Student: What chemical problem does this site on the ANTAR domain-containing protein from Mesorhizobium pose?

Tutor: It mixes small hydrophobic side chains with charged ones, many of them acidic, on helices bordered by strand and loop. A binder has to cover the greasy surface without burying charges that have no partner.

Student: Here is the target sequence: MSHEVEERRLEMLIEQYVEVRKKRHDVVSVRQAASAVLTVMKACPVSRSELNDMIAASAVAHGLGVAFDAQQSPPQFSISR

And here is the starting nanobody: EVQLLESGGGLVQPGGSLRLSCAASGRTDSIVLWGWFRQAPGKGREFVATIAAKKDGTYYGDSVKGRFTISRDNSKNTAYLQMNSLRAEDTAVYYCAASVDPYRLGLGEKYYSYWGQGTQVTVSS

This is the structural model for those sequences.
Amino acid sequence: MSHEVEERRLEMLIEQYVEVRKKRHDVVSVRQAASAVLTVMKACPVSRSELNDMIAASAVAHGLGVAFDAQQSPPQFSISR
Amino acid sequence: EVQLLESGGGLVQPGGSLRLSCAASGRTDSIVLWGWFRQAPGKGREFVATIAAKKDGTYYGDSVKGRFTISRDNSKNTAYLQMNSLRAEDTAVYYCAASVDPYRLGLGEKYYSYWGQGTQVTVSS
């Protein structure tokens, strides 16, 4: 599987995720979107920082707001899970 | 094909303001995202801001959020960058960029196919 094929698959998954939210005029959570994409696509061809940027750019292109979270683990999750 | 021409750079004191313009020609209907980037001496090109060409979405780099405003005027095929509360660290060559593939989107320079020549902004007392 070439790197270019995996990047195209990633781009399509991001577009699908963002397109669903376009109909509700939502704000896209970058953290939630990245988590959803990585649940489907175990071998991500780009860094987490680049994944976040791709999600933000797609949201902007669709006229949606962007909520950006730090990419370190959320403090609440590190305690009990 | 898209051609981009920047203007509005110059010398300004700290705390001052400048407005950059980027006029597009050619197949301007293909633009998906307008972008502004900047490059300070000895550094890589840094993302500044993006705006959708046909929607209301915007996004800003952390270092400029709250001080810079990106906008566009589709009747003039032009994007703008209003820069307020300028600081010495804003000194850079500013580049306008255009993304034209709605299925290949990102904030890094590799996602923008067309670039202007750059306009110098110098913030100095």
């Amino acid at each position: 599987m070439s790197h270019e094929v995996e990047e195209r698959r990633l781009e399509m998954l991001i577009e699908q995720y963002v397109e669903v939210r376009k109909k509700r005029h939502d704000v896209v959570s970058v953290r939630q979107a990245a988590s959803a994409v990585l649940t489907v696509m175990k071998a991500c061809p780009v860094s987490r920082s680049e994944l976040n940027d791709m999600i933000a750019a797609s949201a902007v292109a669709h006229g949606l707001g962007v909520a950006f979270d730090a990419q370190q683990s959320p403090p609440q999750f590190s305690i009990s899970r | 094909e898209v051609q981009l021409l920047e203007s509005g750079g110059g010398l300004v004191q700290p705390g001052g303001s400048l407005r950059l313009s980027c006029a597009a020609s050619g197949r301007t209907d293909s633009i998906v995202l307008w972008g502004w980037f900047r490059q300070a001496p000895g550094k890589g090109r840094e993302f500044v801001a993006t705006i959708a060409a046909k929607k209301d979405g915007t996004y800003y780099g952390d270092s400029v959020k709250g001080r810079f405003t990106i906008s566009r005027d589709n009747s003039k095929n032009t994007a703008y960058l209003q820069m307020n509360s300028l600081r010495a660290e804003d000194t850079a060559v500013y580049y306008c960029a255009a993304s034209v593939d709605p299925y290949r989107l990102g904030l890094g320079e590799k996602y923008y196919s067309y670039w202007g020549q750059g306009t110098q902004v110098t913030v100095s007392s």

How should I read the results?

Tutor: The structures and the effects judged at their interfaces are all computed, not measured. Each trial is compared with the parent sequence, the best design so far. Numbering runs sequentially along each chain, with no antibody scheme.

Student: What does G106Q do to complex formation?

Tutor: It is predicted to be strongly disfavoured. Gly106 in CDR3 only grazes the target's Asp53, Met54 and Ala57. Glutamine packs against the first two and hydrogen-bonds to the target's Glu50 backbone, but the binder shifts and its Tyr111 loses a hydrogen bond to Glu50. There seems to be little room for a side chain here.

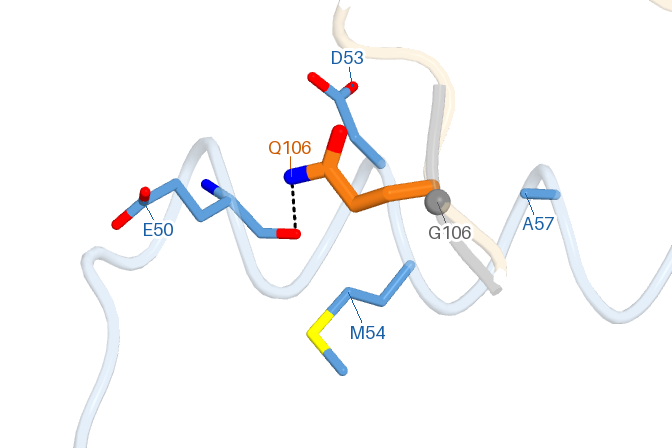
G106Q beside target Glu50, Asp53, Met54 and Ala57, with the old residue gray, the new one orange and the target's residues blue. Throughout, dashed lines are the polar contacts of just the one model drawn; a bond that most other predictions lack is treated as absent in the text.

Student: Does L107R make the binder stick better?

Tutor: No, predicted binding is far worse. Leu107 in CDR3 rests against the target's Asp53 and Ala57, whereas the arginine variant has no reliable placement. A nearby acid does not guarantee a salt bridge, and the cause of the loss remains uncertain.

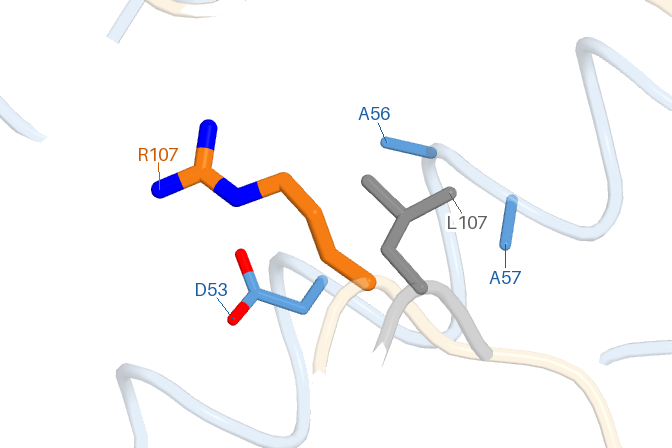
L107R with target Asp53, Ala56 and Ala57.

Student: Is L33Y+G57L a help, a hindrance, or neither?

Tutor: A large hindrance, as modelled. Leu33 in CDR1 covers the target's Val60 and Ala61, while Gly57 in CDR2 skims Val60 and Gly63. With both enlarged, no dependable binding arrangement emerges. Crowding is plausible, but neither mutation can be blamed separately.

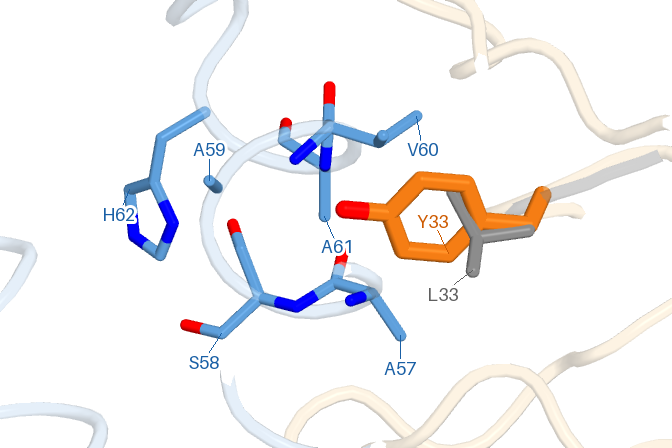
L33Y, laid onto the parent's pose, with target Ala57 through His62.

Student: How does L107Y affect complex formation?

Tutor: It is expected to be heavily disfavoured. The parent's leucine meets the target's Asp53 and Ala57, but with tyrosine the binder's position becomes uncertain. The rigid ring may fit this stretch of helix poorly, though there are no trustworthy new contacts to check.

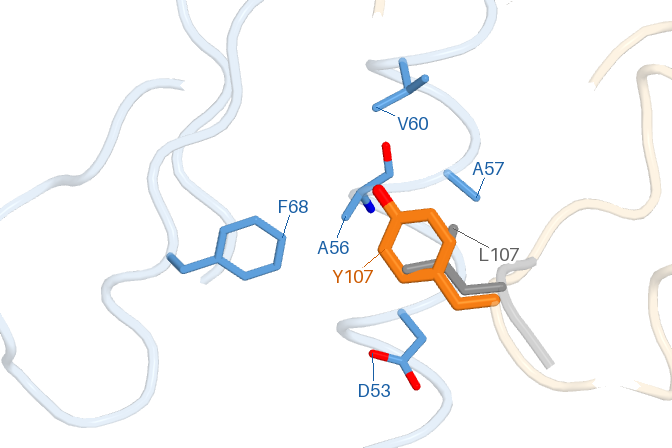
L107Y with target Asp53, Ala56, Ala57, Val60 and Phe68.

Student: Would K55P improve binding?

Tutor: No, predicted binding stays roughly where it was. Lys55 in CDR2 lies against the target's His62 and Gly63, and so does proline. That contact apparently needs neither lysine's charge nor its length. The parent sequence keeps lysine.

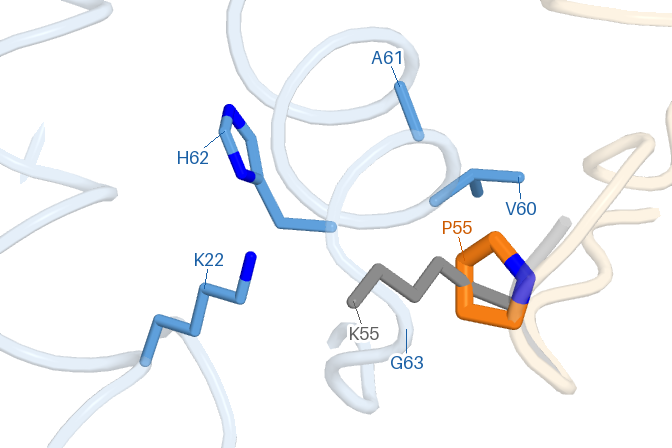
K55P with target Lys22, Val60, Ala61, His62 and Gly63.

Student: What is your verdict on A52G?

Tutor: Neither help nor hindrance, by prediction. Ala52 in CDR2 sits against the target's Val60 and Ala61, and glycine keeps only a faint touch on Val60. The methyl group seems to contribute little overall, but removing it gains nothing, so alanine stays.

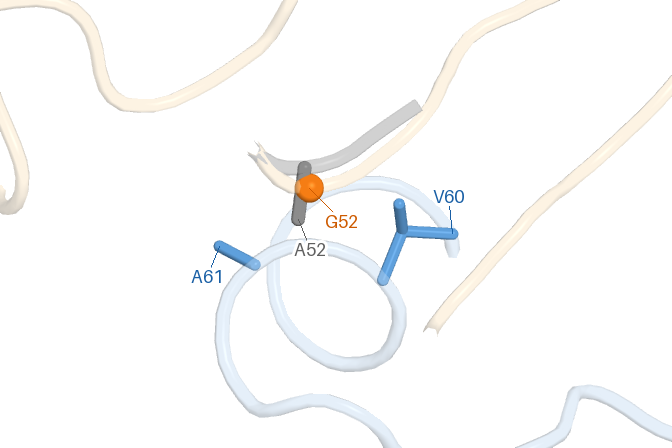
A52G with target Val60 and Ala61.

Student: What do you predict for complex formation with Y103H?

Tutor: It is predicted to be favoured. Tyr103 in CDR3 hardly reaches the target's Glu11. Histidine packs against the target's Glu15 and hydrogen-bonds to it, while its backbone bonds to the target's Arg8. The smaller ring can donate a hydrogen bond to a carboxylate, which probably suits this charged helix. His103 joins the parent sequence.

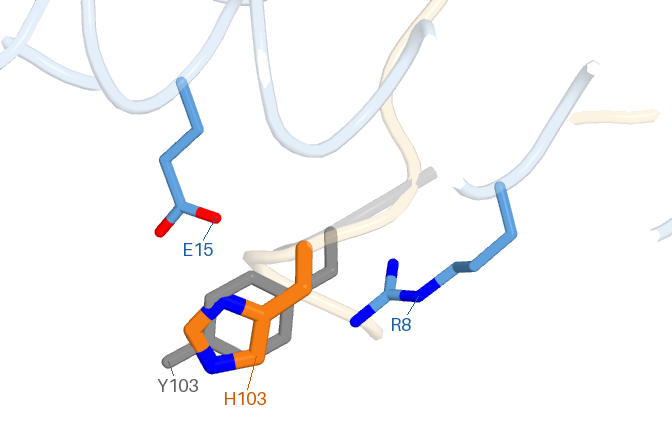
Y103H with target Arg8 and Glu15.

Student: Does L107S give a better grip?

Tutor: No, computed binding is much worse. Serine hydrogen-bonds to the target's Asp53, as the binder's Tyr59 now does, but gives up leucine's contact with Ala57. The binder's Thr50 and Tyr59 also come off the target's Val60 and Val66, respectively, and Tyr111 loses its bond to Glu50. The new polar bonds apparently cannot repay those losses.

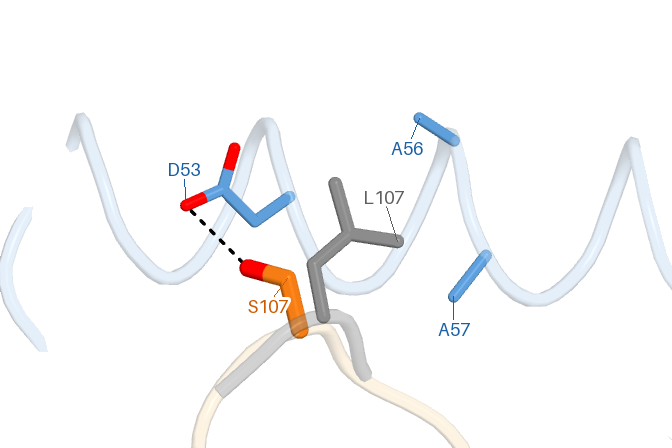
L107S with target Asp53, Ala56 and Ala57.

Student: Does G106A help or hinder?

Tutor: It is a major predicted hindrance. Alanine turns glycine's light touch into packing against the target's Asp53 and Met54, but the neighbouring binder residue, Leu105, loses contact with the target's Ser58. Together with glutamine, this suggests that the loop needs glycine's small size or backbone freedom.

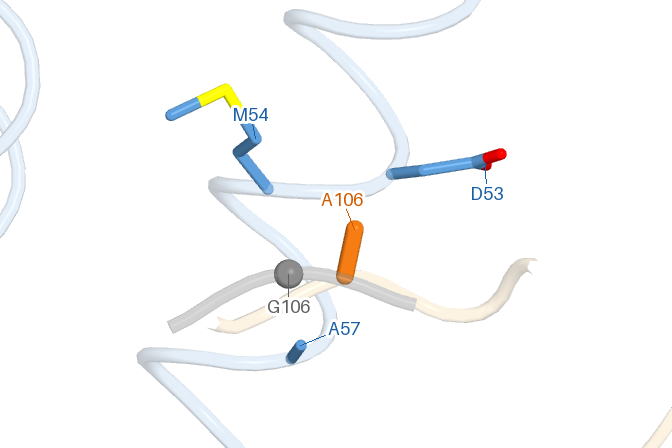
G106A with target Asp53, Met54 and Ala57.

Student: How does the complex fare with A52T?

Tutor: Its formation is predicted to be strongly disfavoured. Ala52 contacts the target's Val60 in the current parent, while the threonine variant cannot be placed with confidence. Since glycine is tolerated, I infer a space too tight for a branched, polar side chain.

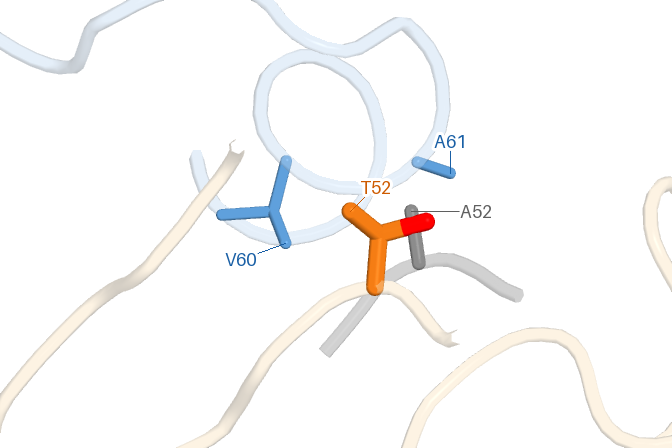
A52T with target Val60 and Ala61.

Student: Does Y112W make the binder stick better?

Tutor: Yes, it improves predicted binding. Neither tyrosine nor tryptophan at this CDR3 position holds a consistent contact with the target in this comparison, so the contacts do not explain the gain. Trp112 is carried forward.

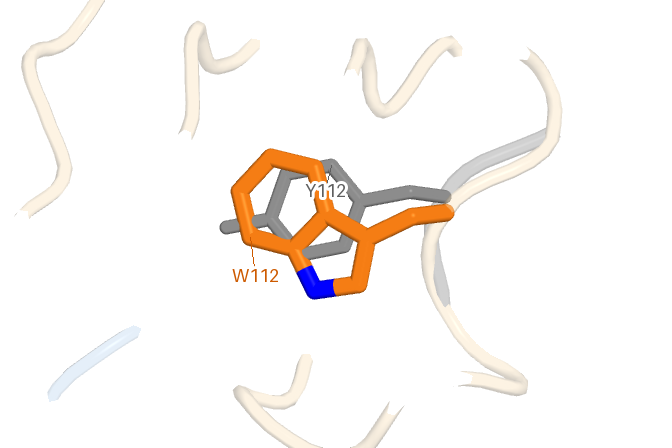
Y112W, with no target residue close enough to be drawn.

Student: And your verdict on G57S+L107G?

Tutor: A predicted help, and both enter the parent sequence. Where Gly57 makes only glancing contact, serine packs against the target's Val60 and Gly63 and hydrogen-bonds to its Leu64 backbone. Gly107 gives up leucine's packing and just brushes the target's Asp53, Phe77, Ser78 and Ile79.

Elsewhere, framework Phe37 and Phe47 reach the target's Ile79 and Phe77, respectively, and the binder's Leu33 gains Ala57. The binder loses contacts from Tyr59 to Ala56 and Leu105 to Ala61, plus Lys110's salt bridge to Glu50. Removing leucine may let the target's hydrophobic loop settle against the framework, but neither mutation is tested alone.

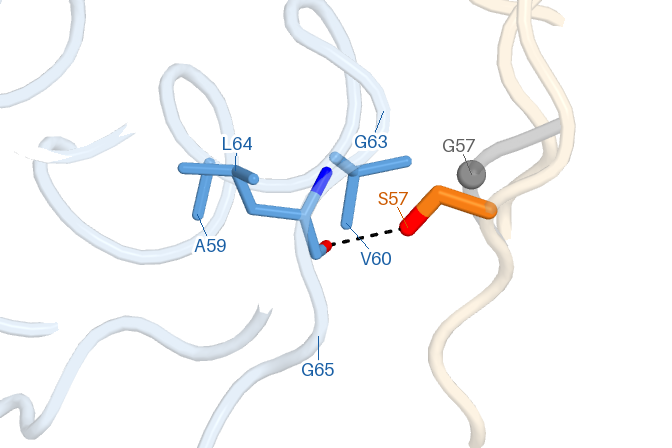
G57S with target Ala59, Val60, Gly63, Leu64 and Gly65.

Student: What does A52D do to complex formation?

Tutor: It is computed to be greatly disfavoured. Aspartate touches the target's Ala61 as well as alanine's partner, Val60, and the binder shifts. New contacts form, including hydrogen bonds to the target's Asp53 and Glu50, but Phe37 and Phe47 leave the target's loop and Lys55 leaves its His62. A carboxylate is probably costly to bury against such nonpolar residues.

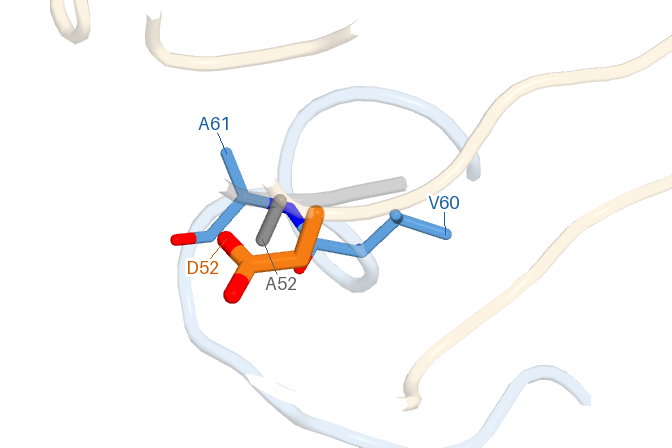
A52D with target Val60 and Ala61.

Student: Would K110R strengthen binding?

Tutor: No, predicted binding is far worse. Lys110 in CDR3 now forms a salt bridge with the target's Glu7. Arginine keeps the charge, yet yields no convincing complex. Its broader, flat tip may not fit, although the contacts cannot establish that.

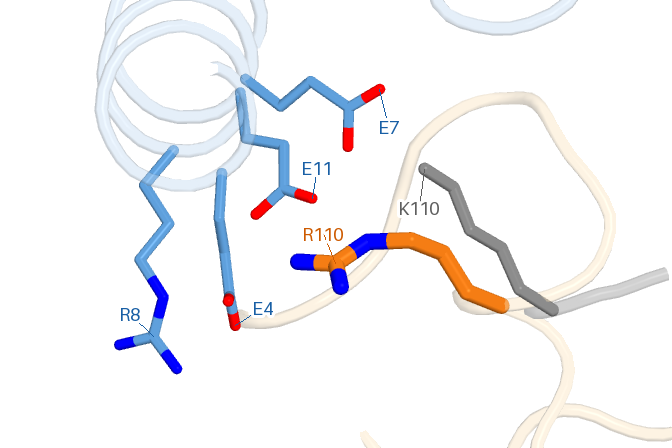
K110R with target Glu4, Glu7, Arg8 and Glu11.

Student: Is the reversal W112Y a help, a hindrance, or neither?

Tutor: A hindrance, as modelled. In this parent, Trp112 lies against the target's Phe77, whereas tyrosine finds no lasting partner. The binder gains contacts with the target's Glu50, Met54 and Ala56, but loses the Phe37 and Phe47 packing and Tyr59's hydrogen bond to the target's Pro75 backbone. The larger ring seems to help hold that loop.

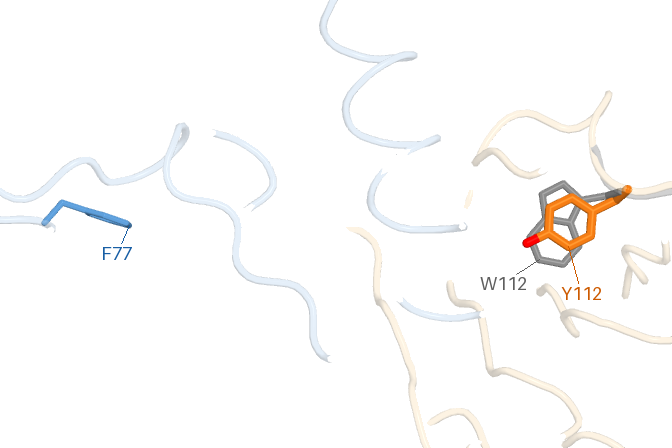
W112Y with target Phe77.

Student: What is the outcome of G107W for complex formation?

Tutor: It is predicted to be disfavoured. Tryptophan replaces glycine's slight contacts with packing against the target's Asp53, Ala56 and Ala57, and polar bonds form elsewhere to its Glu50 and Val60. However, the binder's Leu33, Phe37 and Phe47 lose Ala57, Ile79 and Phe77, respectively. Bulk here appears to compete with the target's loop.

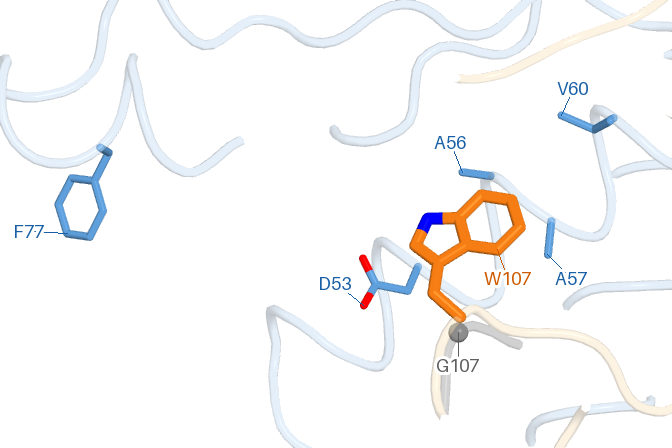
G107W with target Asp53, Ala56, Ala57, Val60 and Phe77.

Student: Which design comes out best overall?

Tutor: The one carrying G57S+Y103H+L107G+Y112W, with a confidently modelled interface and far better predicted binding than the start: EVQLLESGGGLVQPGGSLRLSCAASGRTDSIVLWGWFRQAPGKGREFVATIAAKKDSTYYGDSVKGRFTISRDNSKNTAYLQMNSLRAEDTAVYYCAASVDPHRLGGGEKYWSYWGQGTQVTVSS

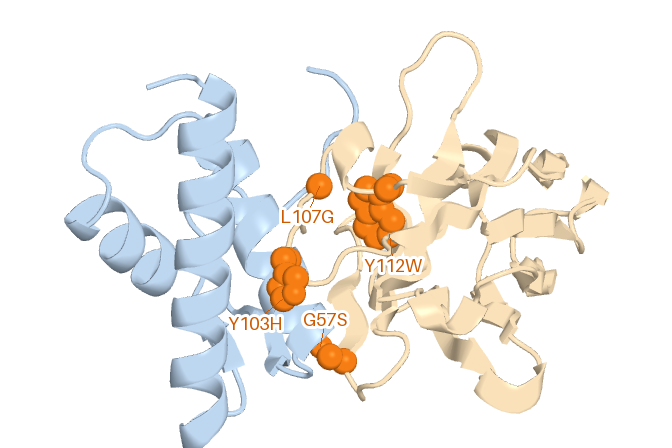
The whole final complex, with the target pale blue, the binder pale orange and the side chains that differ from the start as orange spheres.

Student: So what does this target want from a binder?

Tutor: The predictions favour covering three surfaces. On the target's helix from Ala57 to Ala61, they favour modest, mostly nonpolar side chains: the binder's Leu33, Thr50, Ala52 and Leu105, with Ser57 bonding to the backbone just beyond. On the target's loop from Pro75 to Ile79, they favour aromatics: Phe37, Phe47, Tyr59, Trp112 and Trp115. For the target's acidic Glu7, Glu11 and Glu15, they favour cations and hydrogen-bond donors: Lys110 for the first, Arg104 and Tyr111 for the second, and His103 for the third.

They also favour leaving room in the binder, with glycine at 106, alanine or glycine at 52, and glycine at 107 when paired with Ser57. Position 55 tolerates proline. They disfavour threonine or aspartate at 52, arginine at 110, enlarging 33 and 57 together, and arginine, serine or the aromatics tried at 107. An added local contact is often a poor trade when packing elsewhere is lost.